Interviewer: The target is a sigma 54-interacting transcriptional regulator from Gammaproteobacteria: MPAQKVEKRAVVYGDPRTAELFQLATRVARSEATVMVTGPSGTGKEVLARYIHDHSSRAEQAFVAINCAAIPENMLEATLFGYEKGAFTGAVQGCPGKFEQAQGGTLLLDEITEMDLGLQAKLLRVLQEKEVERLGSRKMIPLDVRVIATSNRDLKKAVQDGLF

The starting nanobody, numbered sequentially along its chain, is: QVQLQESGGGLVQAGDSLRLSCAASGRTDSIIIMGWFRQAPGKEREFVAGINLYFGITHYADFVKGRFTISRDNVKNTVYLQMNSLKPEDTAVYYCAAITKTSPSGRKPEFDYWGQGTQVTVSS

Designer: Every structure here, and every gain, loss or tie, is computed rather than measured.

Interviewer: What does the first step, I32L/Y54I/G56S/K101L, do?

Designer: It ranks better and becomes the working design. In the binder's CDR3, Leu101 trades lysine's hydrogen bond to target Gln128 for packing against Arg125 and Gln128. CDR2's Ile54 loses tyrosine's hydrogen bonds but still meets target Arg9 and Leu124. CDR1's Leu32 keeps target Leu124 and loses Ala121, while binder Ser56 makes no lasting contact. Nonpolar packing may suit this surface, though no mutation can be credited alone.

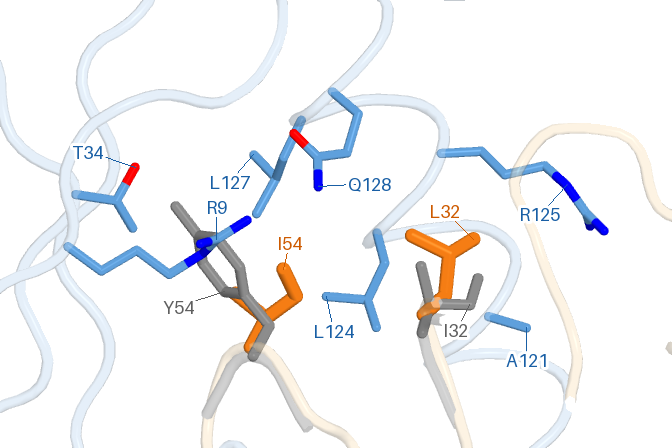
Y54I and I32L, with old side chains gray, new ones orange, and target residues including Arg9, Ala121 and Leu124 blue. Dashes in these pictures mark polar contacts in a single prediction; the text follows the consensus of the predictions, so the two can differ.

Interviewer: How about L32F/I51T/I99V?

Designer: It ranks far worse, and the binder cannot be reliably placed. Binder Leu32 and Ile99 rest against target Leu124 and Ala121, respectively, on one helix. Enlarging the first and shortening the second may spoil that fit. Binder Ile51 has no stable target contact to lose.

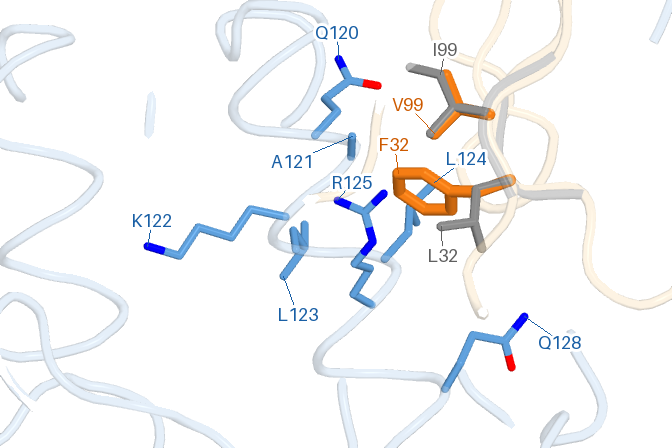
L32F and I99V laid onto the earlier pose, near target Ala121 and Leu124.

Interviewer: And I33V/I57F/S103K?

Designer: Predicted affinity is far lower, with no trustworthy structure. Beforehand, binder Ile33 meets target Leu117 and Ala121, and binder Ser103 has a backbone hydrogen bond to target Arg125. Binder Ile57 lies against target Ile112, Thr113 and Gln120, where a ring might be too bulky.

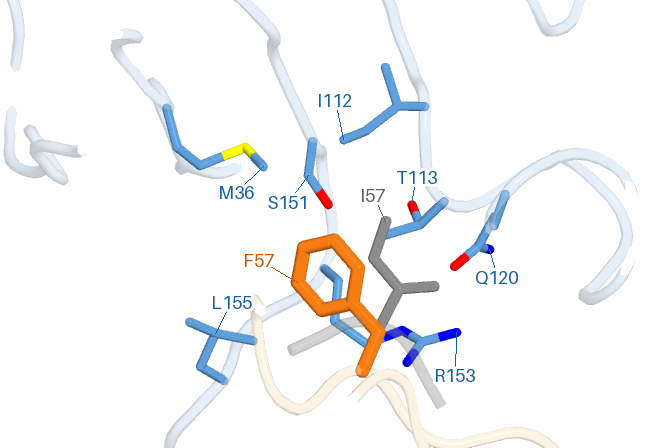
I57F beside target Ile112, Thr113 and Gln120.

Interviewer: What does F111W do alone?

Designer: It is expected to hurt badly, leaving the binding arrangement uncertain. CDR3's Phe111 only grazes target Leu117, so the contacts don't explain the drop.

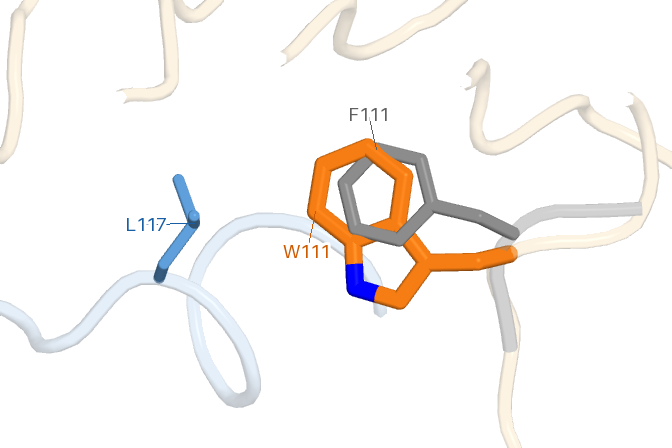
F111W near target Leu117.

Interviewer: What comes of L32V/L101F/F111T?

Designer: It is predicted to bind far worse, and no dependable complex emerges. The binder's packing through Leu32 on target Leu124, or through Leu101 on target Arg125 and Gln128, may suffer, but the mutation at 111 could also be responsible.

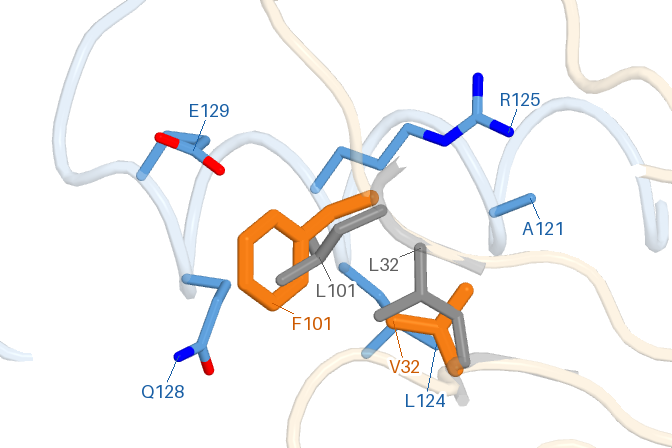
L101F and L32V with target Leu124, Arg125 and Gln128.

Interviewer: And F55L/T100I/F111L?

Designer: That ranks far worse, again without a reliable placement. CDR2's Phe55 occupies a hydrophobic target patch including Met36, Ile112, Leu124 and Leu127, which leucine may fill poorly. Binder Thr100, with its backbone hydrogen bond to target Arg125, changes too, as does binder Phe111, so the cause stays open.

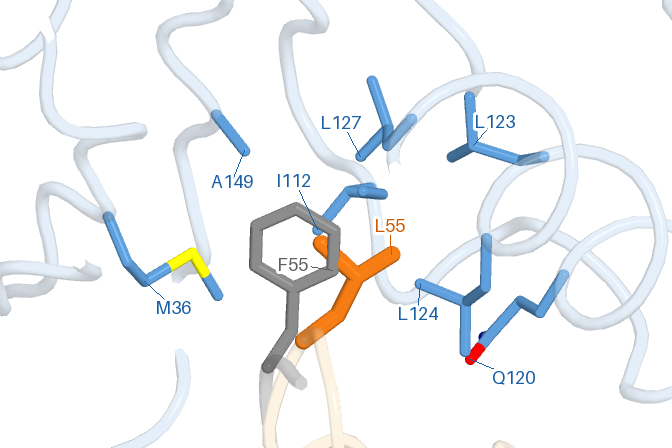
F55L laid onto the earlier pose, among target Met36, Ile112, Leu124 and Leu127.

Interviewer: What about F55W?

Designer: Predicted affinity is far higher, and this becomes the working design. Binder Trp55 keeps target Met36, Ile112, Leu124 and Leu127, exchanging Thr34 and Ala149 for Arg9 and Leu123. The broader ring probably fills the patch more completely. Elsewhere, binder His59 gains a hydrogen bond to target Thr113's backbone, and binder Lys108 a salt bridge to target Asp116.

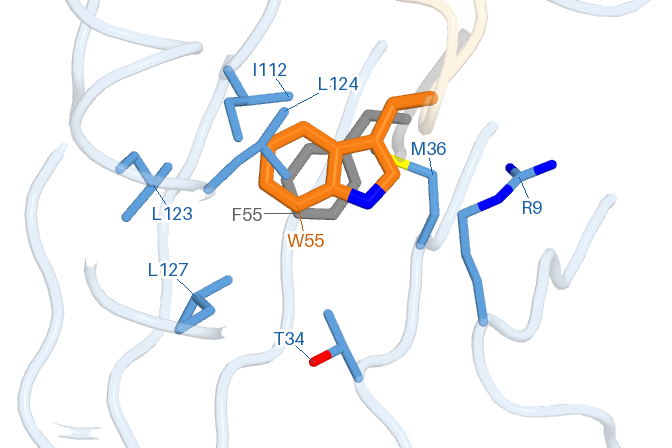
F55W among target Met36, Ile112, Leu123, Leu124 and Leu127.

Interviewer: How does K108S fare?

Designer: It ranks worse. CDR3's Lys108 pairs with target Asp116 and lies along Gly118 and Leu119, whereas serine merely brushes target Arg125. Losing that charge and reach plausibly explains the cost.

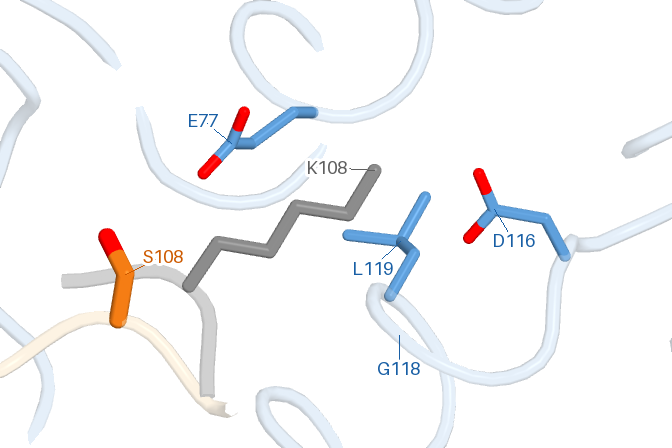
K108S near target Asp116, Gly118 and Leu119.

Interviewer: And S56D/R107S/K108S/P109N?

Designer: It ranks about the same, so the working design stays. The binder shifts, and its Ser108 makes a backbone hydrogen bond to target Arg125 in place of the salt bridge. Binder Asn109 meets target Gly118, where proline meets Ala121 and Lys122. Binder positions 56 and 107 remain peripheral. The new contacts may offset the lost ones.

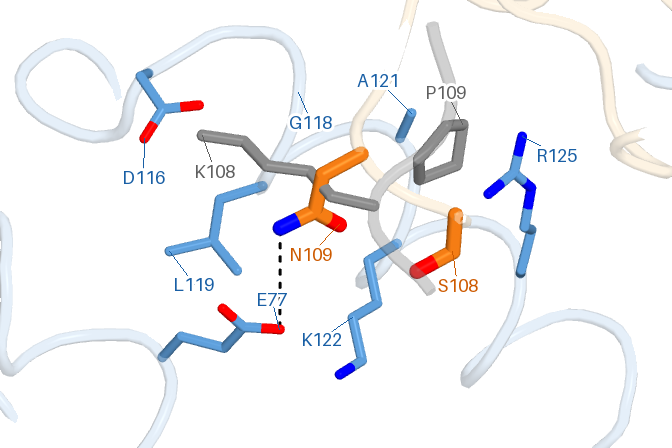
P109N and K108S with target Asp116, Gly118, Ala121 and Arg125.

Interviewer: What happens with K108S/P109G/F111Y?

Designer: It is predicted to bind better, and all three mutations enter the working design. The contacts don't readily explain why: the salt bridge goes, binder Ser108 and Gly109 only skim the target helix, and binder Tyr111 grazes target Leu117. Binder Ile57 does regain target Ile112. Since K108S alone ranks worse, the benefit presumably involves the other mutations, perhaps through glycine letting CDR3 settle differently.

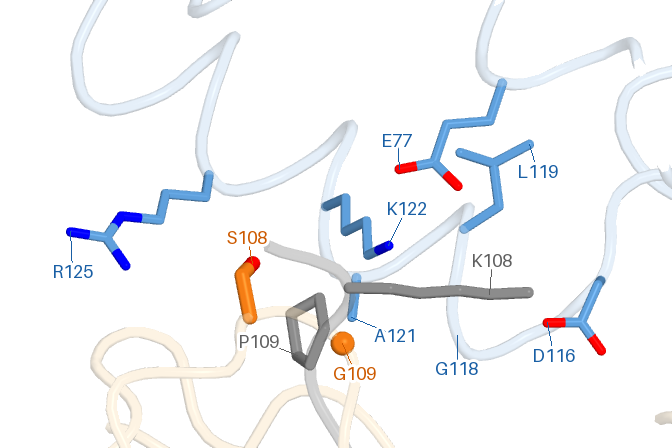
K108S and P109G near target Asp116, Gly118, Lys122 and Arg125.

Interviewer: What is the effect of G50A?

Designer: It is expected to hurt greatly, with no convincing complex. CDR2's Gly50 just reaches target Leu117. There may be no room for a methyl group, or the backbone may need glycine's freedom.

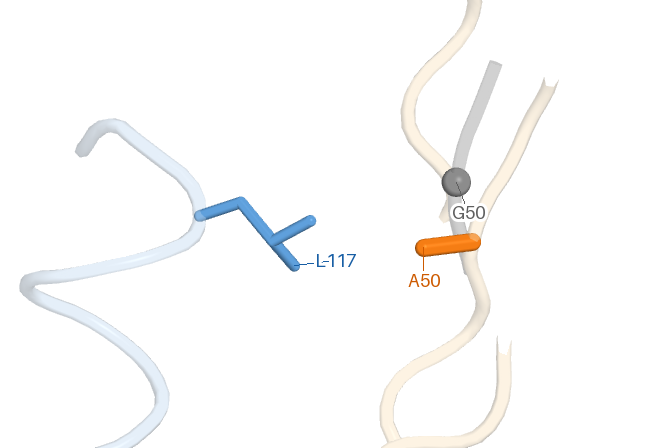
G50A beside target Leu117.

Interviewer: And N52D/W55F/S56T?

Designer: It ranks far worse, and the binder docks differently. Its residue 52 leaves a hydrogen bond with target Gln120 for one with Tyr83, and its residue 55 abandons the hydrophobic patch for target Thr79 and Cys95. Binder position 56 stays out of contact. A new charge and a smaller ring may together undermine CDR2's hold.

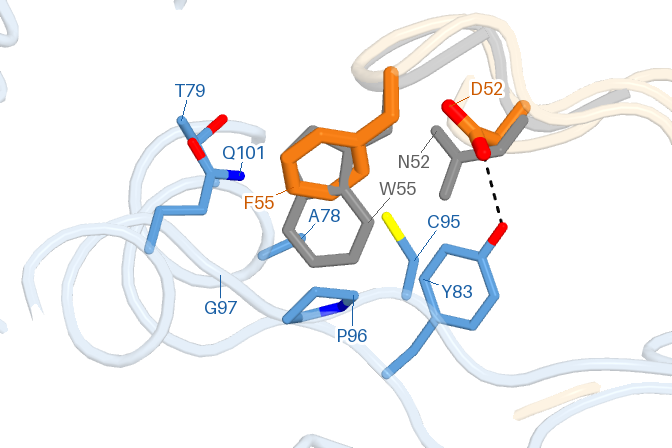
W55F and N52D near target Thr79, Tyr83 and Cys95, with the old binder laid onto the new pose.

Interviewer: How does I33V/T58I/S103G compare?

Designer: Predicted affinity is essentially unchanged, and the mutations aren't kept. Binder Val33 meets target Leu117 as isoleucine does. Binder Thr58 and Ser103 only brush target Arg153 and Arg125, respectively, so there is probably little to lose.

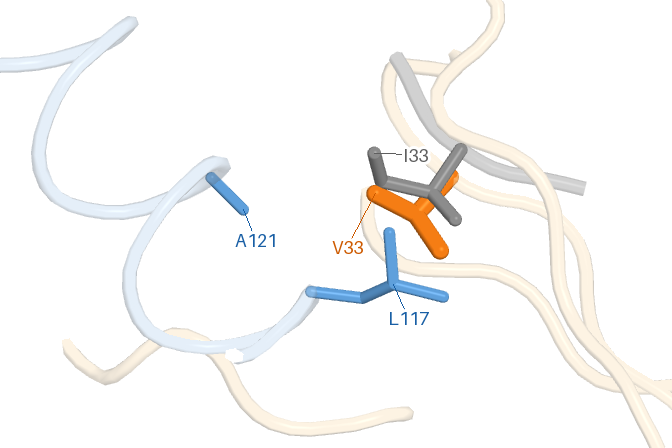
I33V with target Leu117 and Ala121.

Interviewer: What about W55F by itself?

Designer: It is predicted to bind far worse. Binder Phe55 still meets target Met36, Ile112 and Leu124 and picks up Arg9, but loses Leu123 and Leu127. New backbone hydrogen bonds to target Arg125 don't compensate, which supports the idea that covering this patch matters greatly.

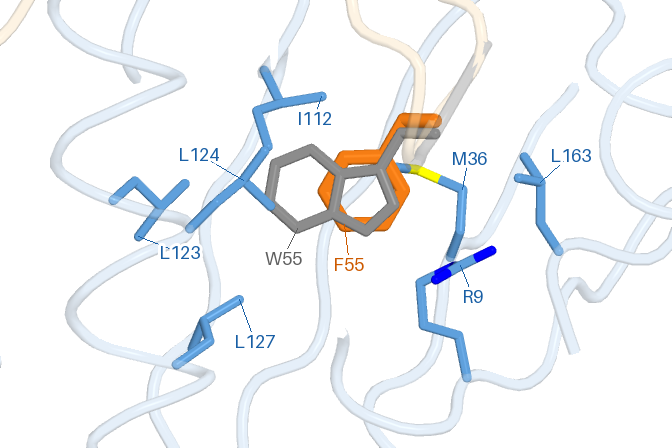
W55F among target Met36, Ile112, Leu123 and Leu127.

Interviewer: And L101W?

Designer: That ranks worse. Binder Trp101 lies against target Arg125 and Gln128 just as leucine does, so the contacts offer no explanation. The larger ring finds no new partner here.

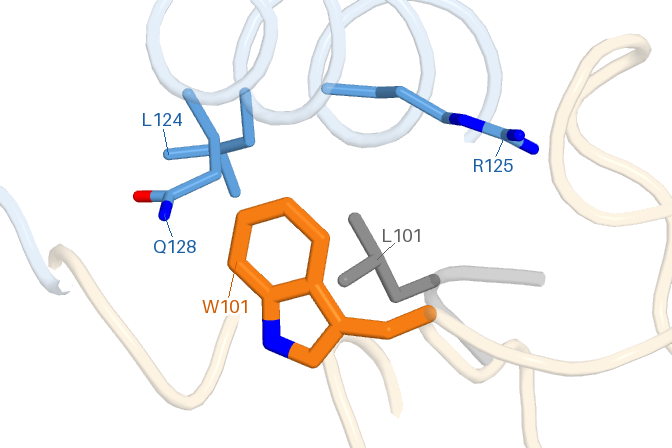
L101W beside target Arg125 and Gln128.

Interviewer: Where does S56M/I57S/S108K land?

Designer: Predicted affinity is lower. Binder Ser57 keeps target Thr113 and hydrogen-bonds to Gln120, but loses Ile112. The binder shifts, and its Trp55 slips off target Leu127. Neither Met56 nor the restored Lys108 holds on to the target. Lost hydrophobic packing is a likely cause.

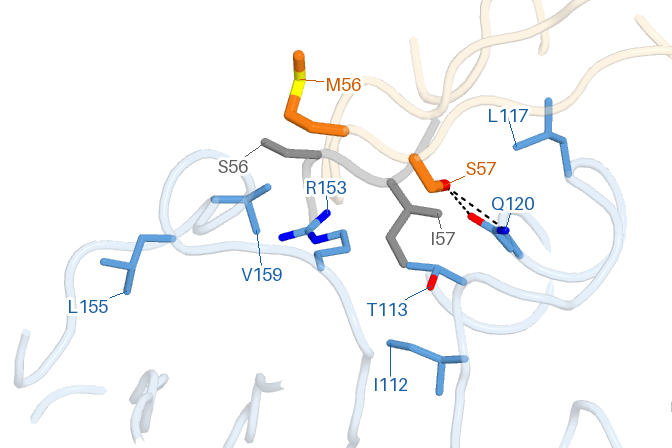
I57S and S56M near target Ile112, Thr113 and Gln120.

Interviewer: What does L32V/I54V/I99L do?

Designer: It is expected to hurt. The binder's new valines keep the same target partners among Arg9, Ala121 and Leu124, while its Leu99 only grazes target Ala121, which isoleucine sits against. Shorter or differently branched side chains may fit less snugly.

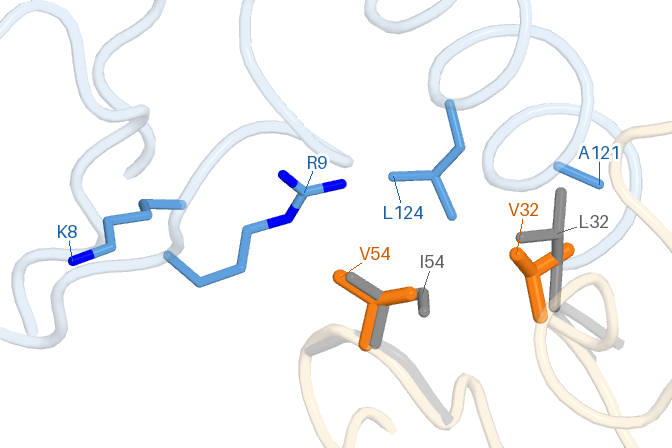
I54V and L32V with target Arg9, Ala121 and Leu124.

Interviewer: And L32F/I54V/I57V/G109L?

Designer: This step ranks far worse, with no credible placement. It alters binder residues lying against target Arg9, Ile112, Ala121 and Leu124, and removes a flexible CDR3 glycine. Both steps containing L32F fall sharply, which suggests crowding, but neither isolates it.

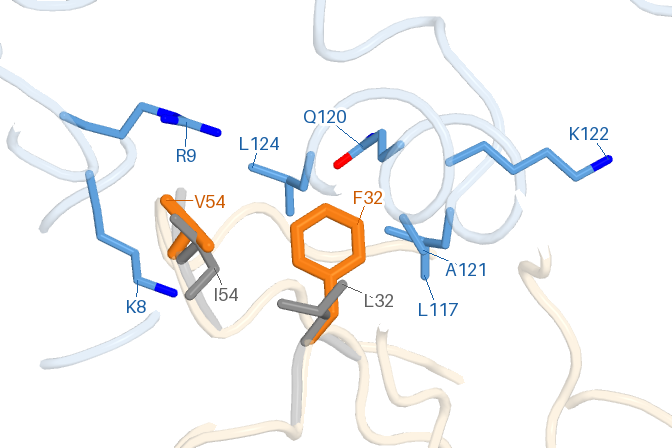
L32F and I54V laid onto the earlier pose, near target Arg9, Ala121 and Leu124.

Interviewer: Which design is best overall?

Designer: The one carrying I32L/Y54I/F55W/G56S/K101L/K108S/P109G/F111Y, which ranks far better than the start and has a confidently predicted interface: QVQLQESGGGLVQAGDSLRLSCAASGRTDSILIMGWFRQAPGKEREFVAGINLIWSITHYADFVKGRFTISRDNVKNTVYLQMNSLKPEDTAVYYCAAITLTSPSGRSGEYDYWGQGTQVTVSS

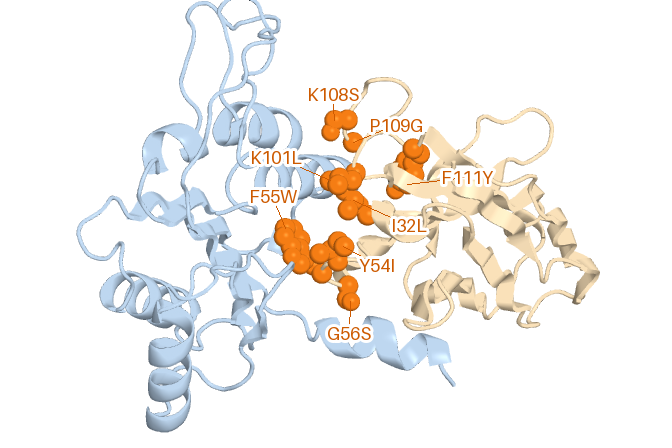
The final complex, with the target pale blue, the binder pale orange and side chains that differ from the start as orange spheres.

Interviewer: What does this target want from a binder?

Designer: Above all, the predictions favor tryptophan at binder position 55, covering target Met36, Ile112, Leu123, Leu124 and Leu127. Around it they favor medium-sized aliphatic side chains, mostly on evidence from combined mutations. Binder Leu32, Ile33, Ile54, Ile99 and Leu101 line the target helix from Leu117 to Gln128, and binder Ile57 covers target Ile112 and Thr113. Binder Asn52 hydrogen-bonds to target Gln120, and binder His59 to the backbone of target Thr113 and Met115.

In the binder, the predictions argue against shrinking residue 55, replacing Gly50 with alanine, or putting tryptophan at 101 or 111, and less certainly against phenylalanine at 32 or departures from Ile57. A salt bridge to target Asp116 appears useful in one version of CDR3, but the best-ranked design does without it.